Recognition of a flavobacterial OmpA family protein by a helical minibinder

A tyrosine on a loop distinguished this site on an OmpA family protein from Flavobacterium cerinum. Nearby, the target's helices offered small hydrophobic patches among many glutamates. All structures and binding outcomes described here were computed, and none was measured in an assay.

Target sequence: MNRLLLVFLLVCGFTATAQEEVDTETIPLNYNLAEITINGKVGDKIRLENLNFIGGSDKLLQESEPVLEELLKVLTDNPKLKIQIQGHVCCYIKDPSDISRKRAKAIYKYLIENGIKKRRLSFKSFDGKKPLFNIPEETEEEKAANRRVEIEIIEK

Starting binder sequence: SEELELIIQINTEIATELLEIVKNSALSKKLKKMFEKKLKKIQSDLAKGPTEKELAVIAYSLKIKADVVLRQARKAEERKRKREKKKQ

This is the structural model for those sequences.
């Protein structure tokens, strides 16, 4: 008997419509996809964590499958959700290889191949034009922070 | 509320069951460590007595993780079976 599946289905009925209570100590949460889905608004952005590509390419490493499956689950659970996938690079204001756009496109294609309708998705690159840290960066950590893929809520 | 405490308990039990599934799976060591870290953080946050608003986020994060853990464990088992078949 698959008891874990049965317990899982019961949890799926939990609602997000909680009445706000502001006087209690809050737990510091770091649940980007769950947080943006429940509490996010149009225009809110999150970084896709643990998203790794083969160096210099748009080829996703197998270790990136979990974050892509999480995104797929969120989009499947929330059929009104529309997102834009946004690529960013470090090091250059204008990306000479166009790699951030190719990486955003790879994620876009993954979602379409797994059943998400094209009208719910778009992608683009900002190259290095929207860095978290000024270019030229001072550290490898700053470069890694600028080198990212984000999603933005377009519609909820 | 009493409902809130029950939901916390159910989610804690689910996280425990998922940790056991990860431990016993054919997943790579790297993925096992990644899932274990995330599920243990969920258990820690549940143990802190979250508010109803906080619990909605934690529970949905756990729901997402459960789906992904189960899917990834199944994929890992399929890859193991294909490797064993090719050796024949």
């Amino acid at each position: 008997m698959n008891r874990l599946l049965l317990v899982f289905l019961l949890v799926c009925g939990f609602t997000a419509t909680a009445q706000e209570e502001v006087d209690t100590e809050t737990i510091p949460l770091n649940y980007n996809l769950a947080e943006i889905t429940i509490n996010g608004k149009v225009g809110d952005k999150i970084r896709l964590e643990n998203l790794n590509f083969i160096g210099g390419s748009d080829k996703l490493l197998q270790e990136s499958e979990p974050v892509l499956e999480e995104l797929l689950k969120v989009l499947t659970d929330n059929p009104k959700l529309k997102i834009q996938i946004q690529g960013h690079v470090c090091c250059y204001i204008k990306d000479p290889s166009d790699i951030s756009r190719k990486r955003a496109k790879a994620i876009y294609k993954y979602l379409i191949e797994n059943g998400i309708k094209k009208r719910r998705l778009s992608f683009k690159s900002f190259d290095g034009k929207k860095p978290l840290f000024n270019i030229p960066e001072e550290t490898e950590e700053e470069k890694a922070a600028n080198r990212r893929v984000e999603i933005e809520i377009i519609e909820k | 509320s009493e409902e809130l405490e029950l939901i916390i308990q159910i989610n804690t039990e689910i996280a425990t069951e998922l940790l056991e599934i990860v431990k016993n799976s054919a997943l790579s060591k790297k993925l096992k460590k990644m899932f274990e870290k995330k599920l243990k953080k969920i258990q820690s946050d549940l143990a802190k007595g979250p508010t109803e608003k906080e619990l909605a986020v934690i529970a949905y994060s756990l729901k997402i993780k459960a789906d992904v853990v189960l899917r990834q464990a199944r994929k890992a088992e399929e890859r193991k079976r294909k490797r064993e078949k090719k050796k024949q």

The 88-residue binder had three helices. Its second and third met around that tyrosine, target Y31, and the third continued along the acidic helix bearing target E65, E69 and E70. Each step made replacements in the binder and was compared with the template, the best design up to that point.

Step 1. F35→I + R79→Y. Binder F35, in the second helix, rested on target P66, while R79, in the third, touched target Q62 and formed a salt bridge with E65. The pair was computed to be strongly unfavorable. Neither new residue held a steady contact, and the binder shifted. Losing an aromatic face against proline, a charge pair, or both could explain this.

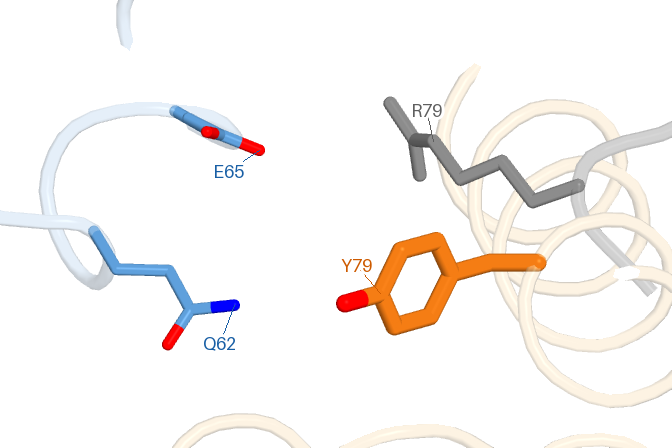
R79→Y beside target Q62 and E65, with the old side chain gray, the new one orange and target residues blue. In every panel, a dashed line is a polar contact in that particular model; the discussion ignores those that don't recur across predictions.

Step 2. L55→M + R79→V. Third-helix L55 lay against target F14, and R79 paired with E65. This step was computed to be unfavorable. Both positions lost their partners, and a new contact between binder A56 and target I38 apparently did not compensate. The cost could not be divided between the replacements.

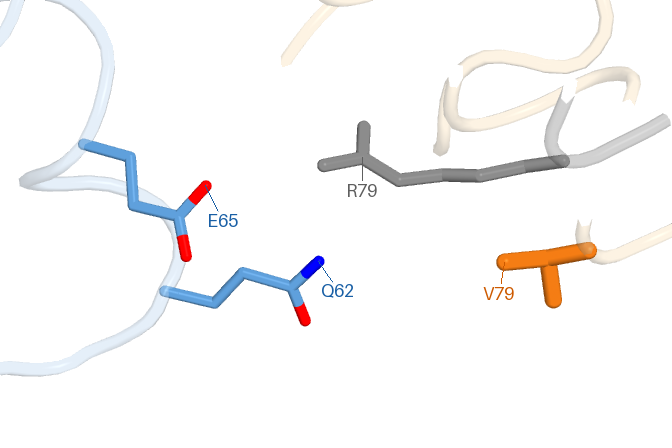
R79→V with target Q62 and E65.

Step 3. E54→N + V57→A. In the third helix, E54 lay along target T26, I27 and L29 and hydrogen-bonded to the I27 backbone. V57 nestled among target L29, Y31, A34, E35 and I38. The computed effect was strongly unfavorable. N54 only grazed target E25 and N39, and A57 retained just E35 and I38. The binder moved, and its I42, D45 and I58 all left Y31, suggesting that the shortened side chains no longer held it against the loop.

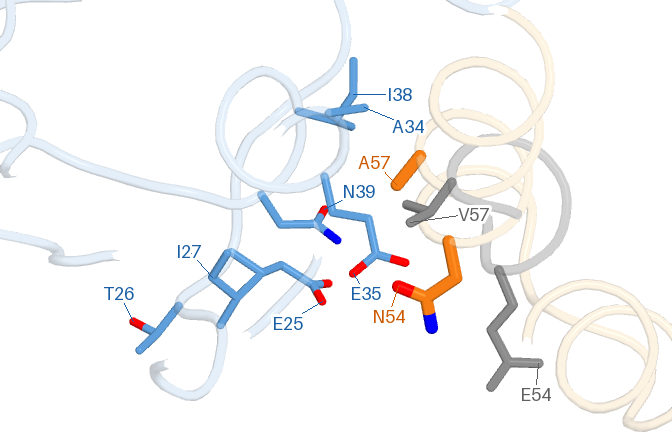
E54→N + V57→A near target T26, I27, E35 and I38.

Step 4. R79→K. This replacement kept the positive charge facing target E65 and Q62. It was computed to be unfavorable. Lysine made no salt bridge and merely brushed Q62. As with the tyrosine and valine variants, binder K65 also stopped leaning on target E70. Arginine's reach and broad guanidinium group probably mattered beyond charge alone.

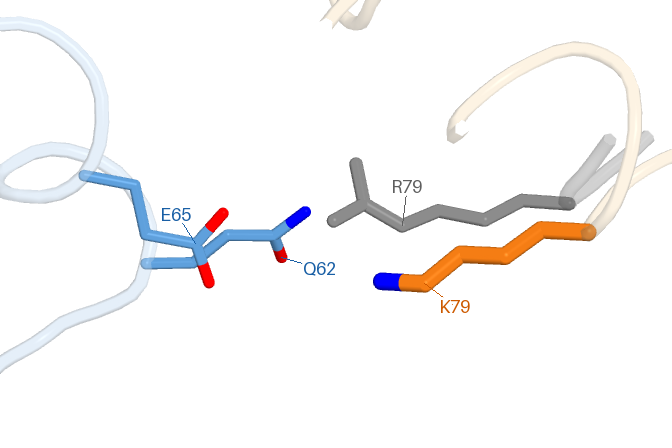
R79→K with target Q62 and E65.

Step 5. R71→Q. Third-helix R71 lay against target E69. Glutamine was computed to be very unfavorable, leaving no reliable binding arrangement. Positive charge near this acidic stretch may have supported the template's orientation, although R71 had formed no salt bridge.

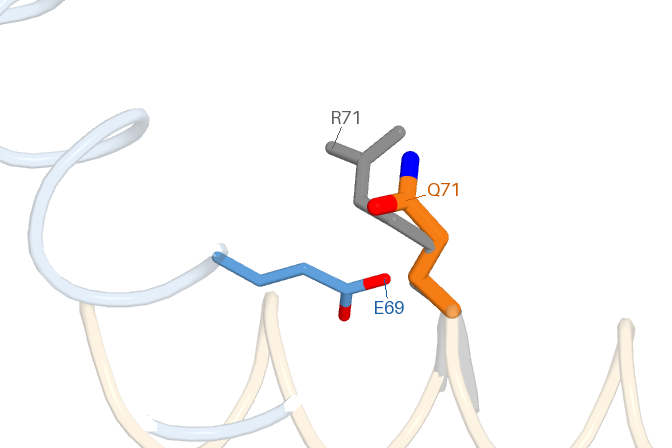
R71→Q, overlaid near target E69.

Step 6. S61→V + R71→N. Third-helix S61 touched target Y31, and R71 touched E69. Together the replacements were computed to be roughly neutral, and the template was kept. The binder sat differently, with V61 against target E65, P66 and E69, and N71 hydrogen-bonded to D77. Arginine thus seemed dispensable in another arrangement, which said little about either replacement in the original one.

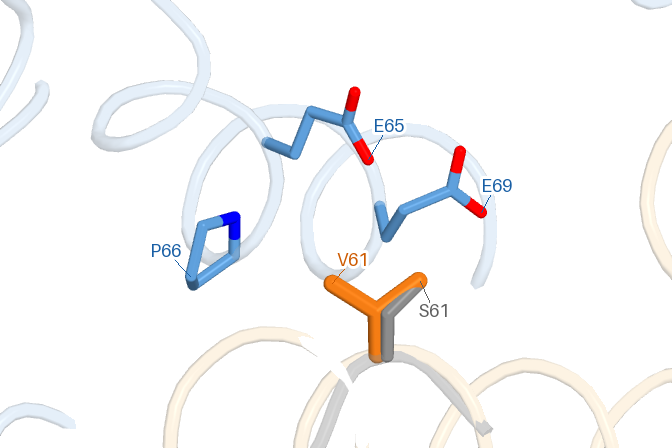
S61→V, overlaid near target E65, P66 and E69.

Step 7. I64→D + Q72→N. On the third helix, I64 covered target A34, E70 and V74, while Q72 touched P66 and hydrogen-bonded to E65 and E69. The combination was computed to be highly unfavorable, and no dependable complex emerged. Aspartate would put a negative charge on a hydrophobic patch beside a glutamate, and asparagine might fall short of Q72's partners. Either could have been responsible.

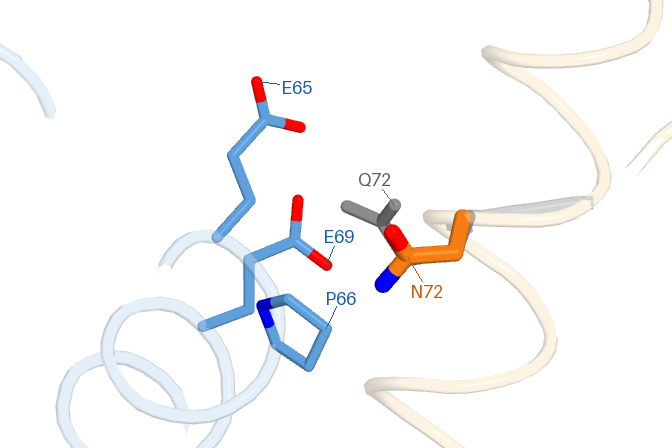
Q72→N, overlaid near target E65, P66 and E69.

Step 8. L31→H. Binder L31, in the second helix, rested on target P66. This single replacement was computed to be strongly unfavorable. The binder could not be placed with confidence, perhaps because a polar imidazole substituted poorly for leucine against the nonpolar proline ring.

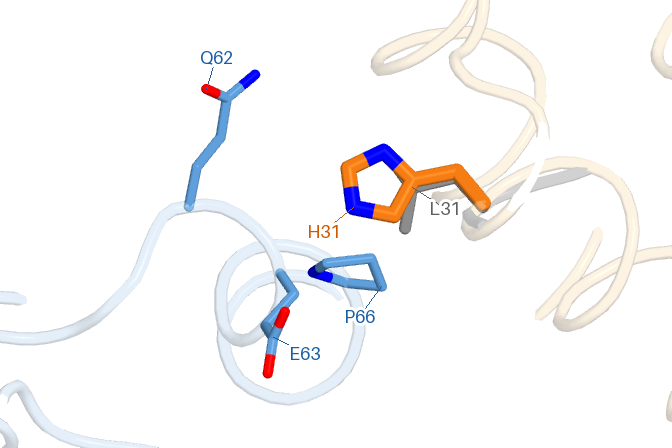
L31→H, overlaid near target Q62, E63 and P66.

Step 9. D45→N + S61→K. Second-helix D45 hydrogen-bonded to target Y31, which S61 also touched. The result was computed to be very unfavorable, with the binder's placement uncertain. Asparagine is a weaker acceptor for a tyrosine hydroxyl, and lysine may have crowded the space that serine occupied, but these effects were not separated.

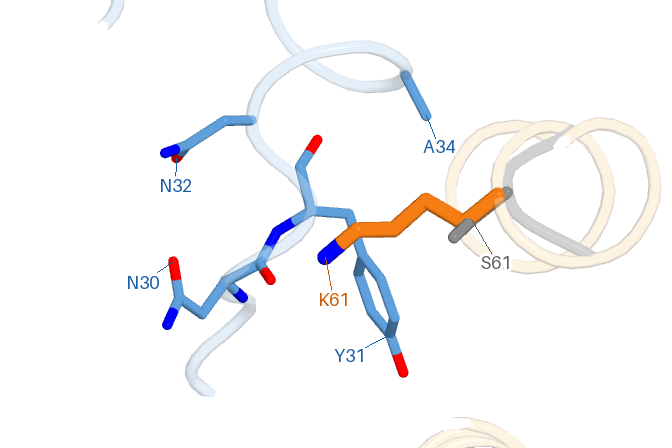
S61→K, overlaid near target N30, Y31, N32 and A34.

Step 10. I21→Y + V57→H. First-helix I21 had no lasting target contact, whereas V57 sat between target Y31, A34 and I38. These replacements were computed to be highly unfavorable and yielded no trustworthy complex. Histidine may have been too large and polar for valine's niche, though tyrosine could also have disturbed the binder's fold.

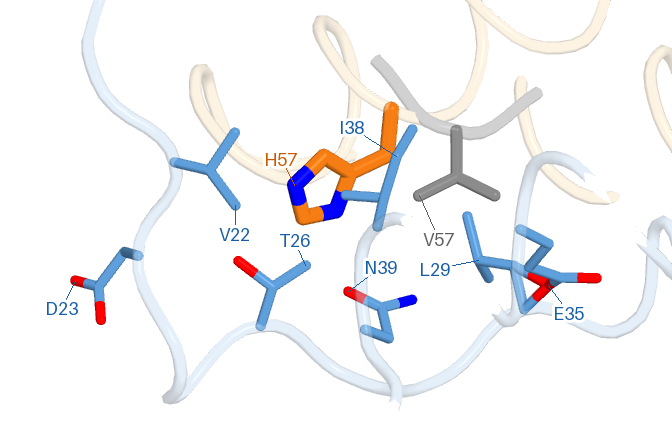
V57→H among target L29, E35 and I38.

Step 11. V57→A + I64→A. Binder V57 and I64 both touched target A34, the former also reaching I38 and the latter V74. Trimming both was computed to be strongly unfavorable. No convincing arrangement remained, plausibly because methyl groups left this hydrophobic surface underfilled.

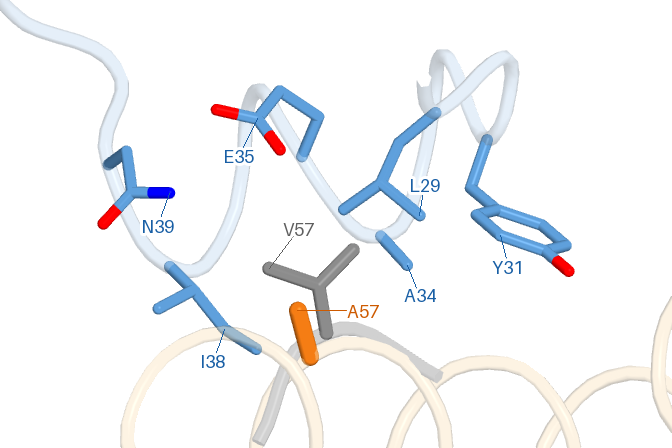
V57→A, overlaid near target Y31, A34 and I38.

Step 12. I64→F + R71→M. Binder I64 met target A34, E70 and V74, and R71 met E69. The step was computed to be very unfavorable. Yet both replacements kept those partners, F64 added target K73, and binder D67 gained a salt bridge to K73. Binder V57 and Y60, however, lost A34. The larger ring may have displaced its neighbors, or the missing charge at 71 may have mattered.

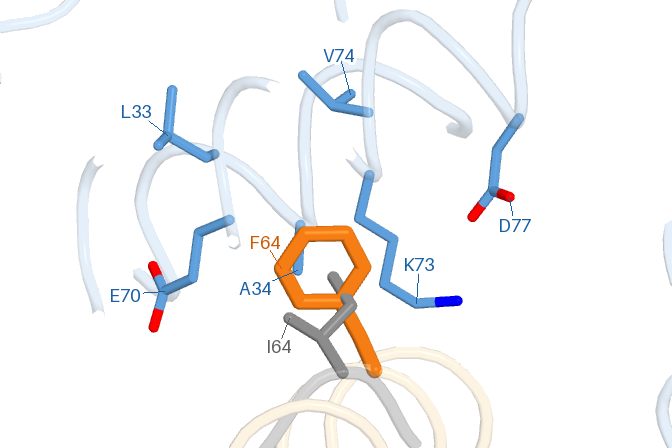
I64→F among target A34, E70, K73 and V74.

Step 13. K29→P + K30→L. In the second helix, K29 had no stable target contact, while K30 lay against target E63 and formed a salt bridge with it. The pair was computed to be favorable and became the template. L30 still touched E63, without the charge pair, and P29 remained off the interface. Leucine may have suited the glutamate's aliphatic stem, or proline may have stiffened the binder locally. The contacts did not settle this.

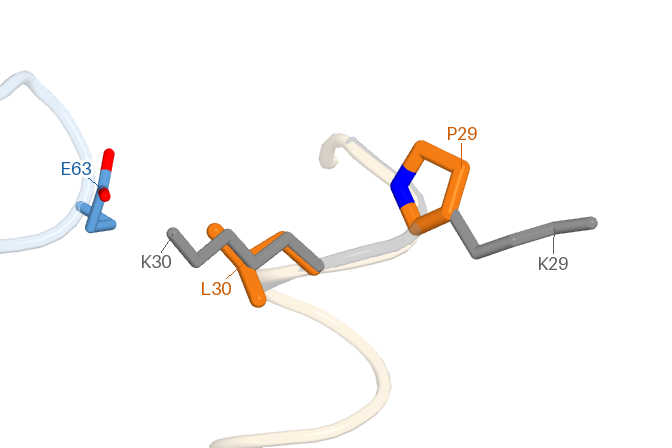
K29→P + K30→L, overlaid near target E63.

Step 14. I10→T + K63→Q. First-helix I10 made no persistent target contact, and third-helix K63 just brushed target K73. This combination was computed to be favorable and was carried forward. T10 stayed clear of the target and Q63 still only skimmed K73, but binder Y60 gained contact with target V74. Relief of repulsion between the lysines was a plausible cause, although a contribution from threonine could not be excluded.

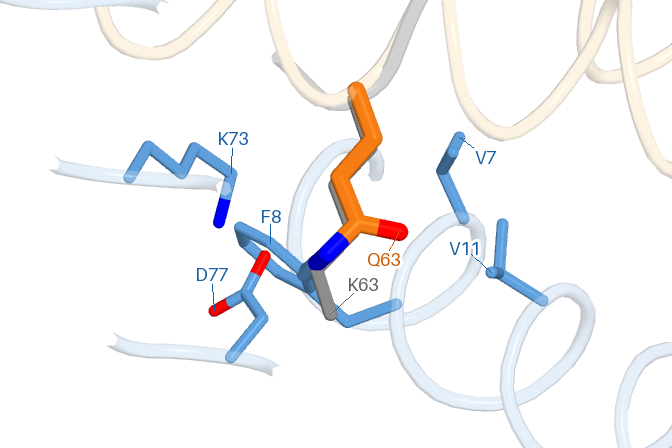
K63→Q, overlaid near target K73 and D77.

Step 15. K38→D. Second-helix K38 had only a glancing contact with target N50. Aspartate was computed to be favorable and entered the template. The binder shifted so that its D38, K41 and I42 all met target L29, while its L31 left E63 and its V57 left I38. Since aspartate is no natural partner for leucine, the gain probably came from resettling the helix against the loop.

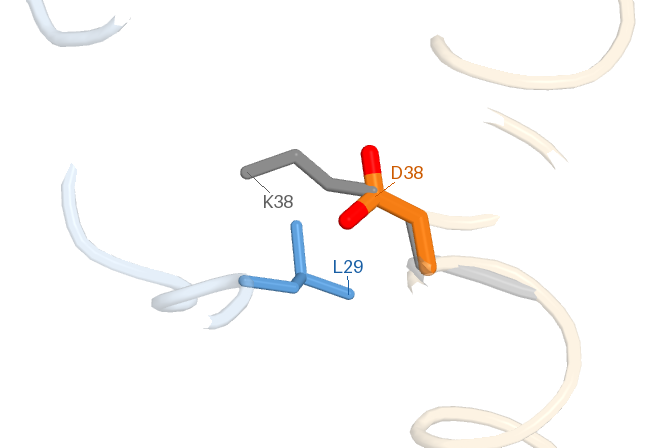
K38→D, overlaid near target L29.

The best design carried I10→T + K29→P + K30→L + K38→D + K63→Q. Its modelled interface was confident, and its predicted binding was far more favorable than that of the starting binder.

Final sequence: SEELELIIQTNTEIATELLEIVKNSALSPLLKKMFEKDLKKIQSDLAKGPTEKELAVIAYSLQIKADVVLRQARKAEERKRKREKKKQ

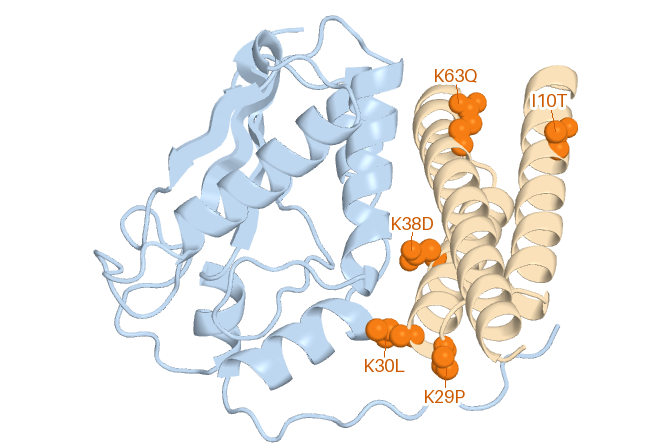
The final complex, with the target pale blue, the binder pale orange and side chains differing from the start as orange spheres.

The predictions favored enclosing target Y31 with hydrophobic binder residues I42, V57 and I58, a small S61 and the hydrogen-bond acceptor D45, with the second helix also meeting target L29. Binder 57 and 64 appeared to need medium, branched hydrophobic side chains, since every variant that shrank, enlarged or charged them fared far worse, though always alongside another replacement. Binder Y60 spanned the adjacent helices and hydrogen-bonded to target D77 and N78. Target P66 was best covered by nonpolar L31, F35 and V68.

Along the target's acidic helix, the predictions favored long polar or basic side chains: binder K65 for E70, R71 for E69, and Q72 and K75 for E65 and E69. Arginine was preferred at 79 in the starting design, although it was not among the final contacts. The features to avoid were histidine at binder 31, glutamine at 71, lysine at 38 and, less certainly, positive charge facing target K73.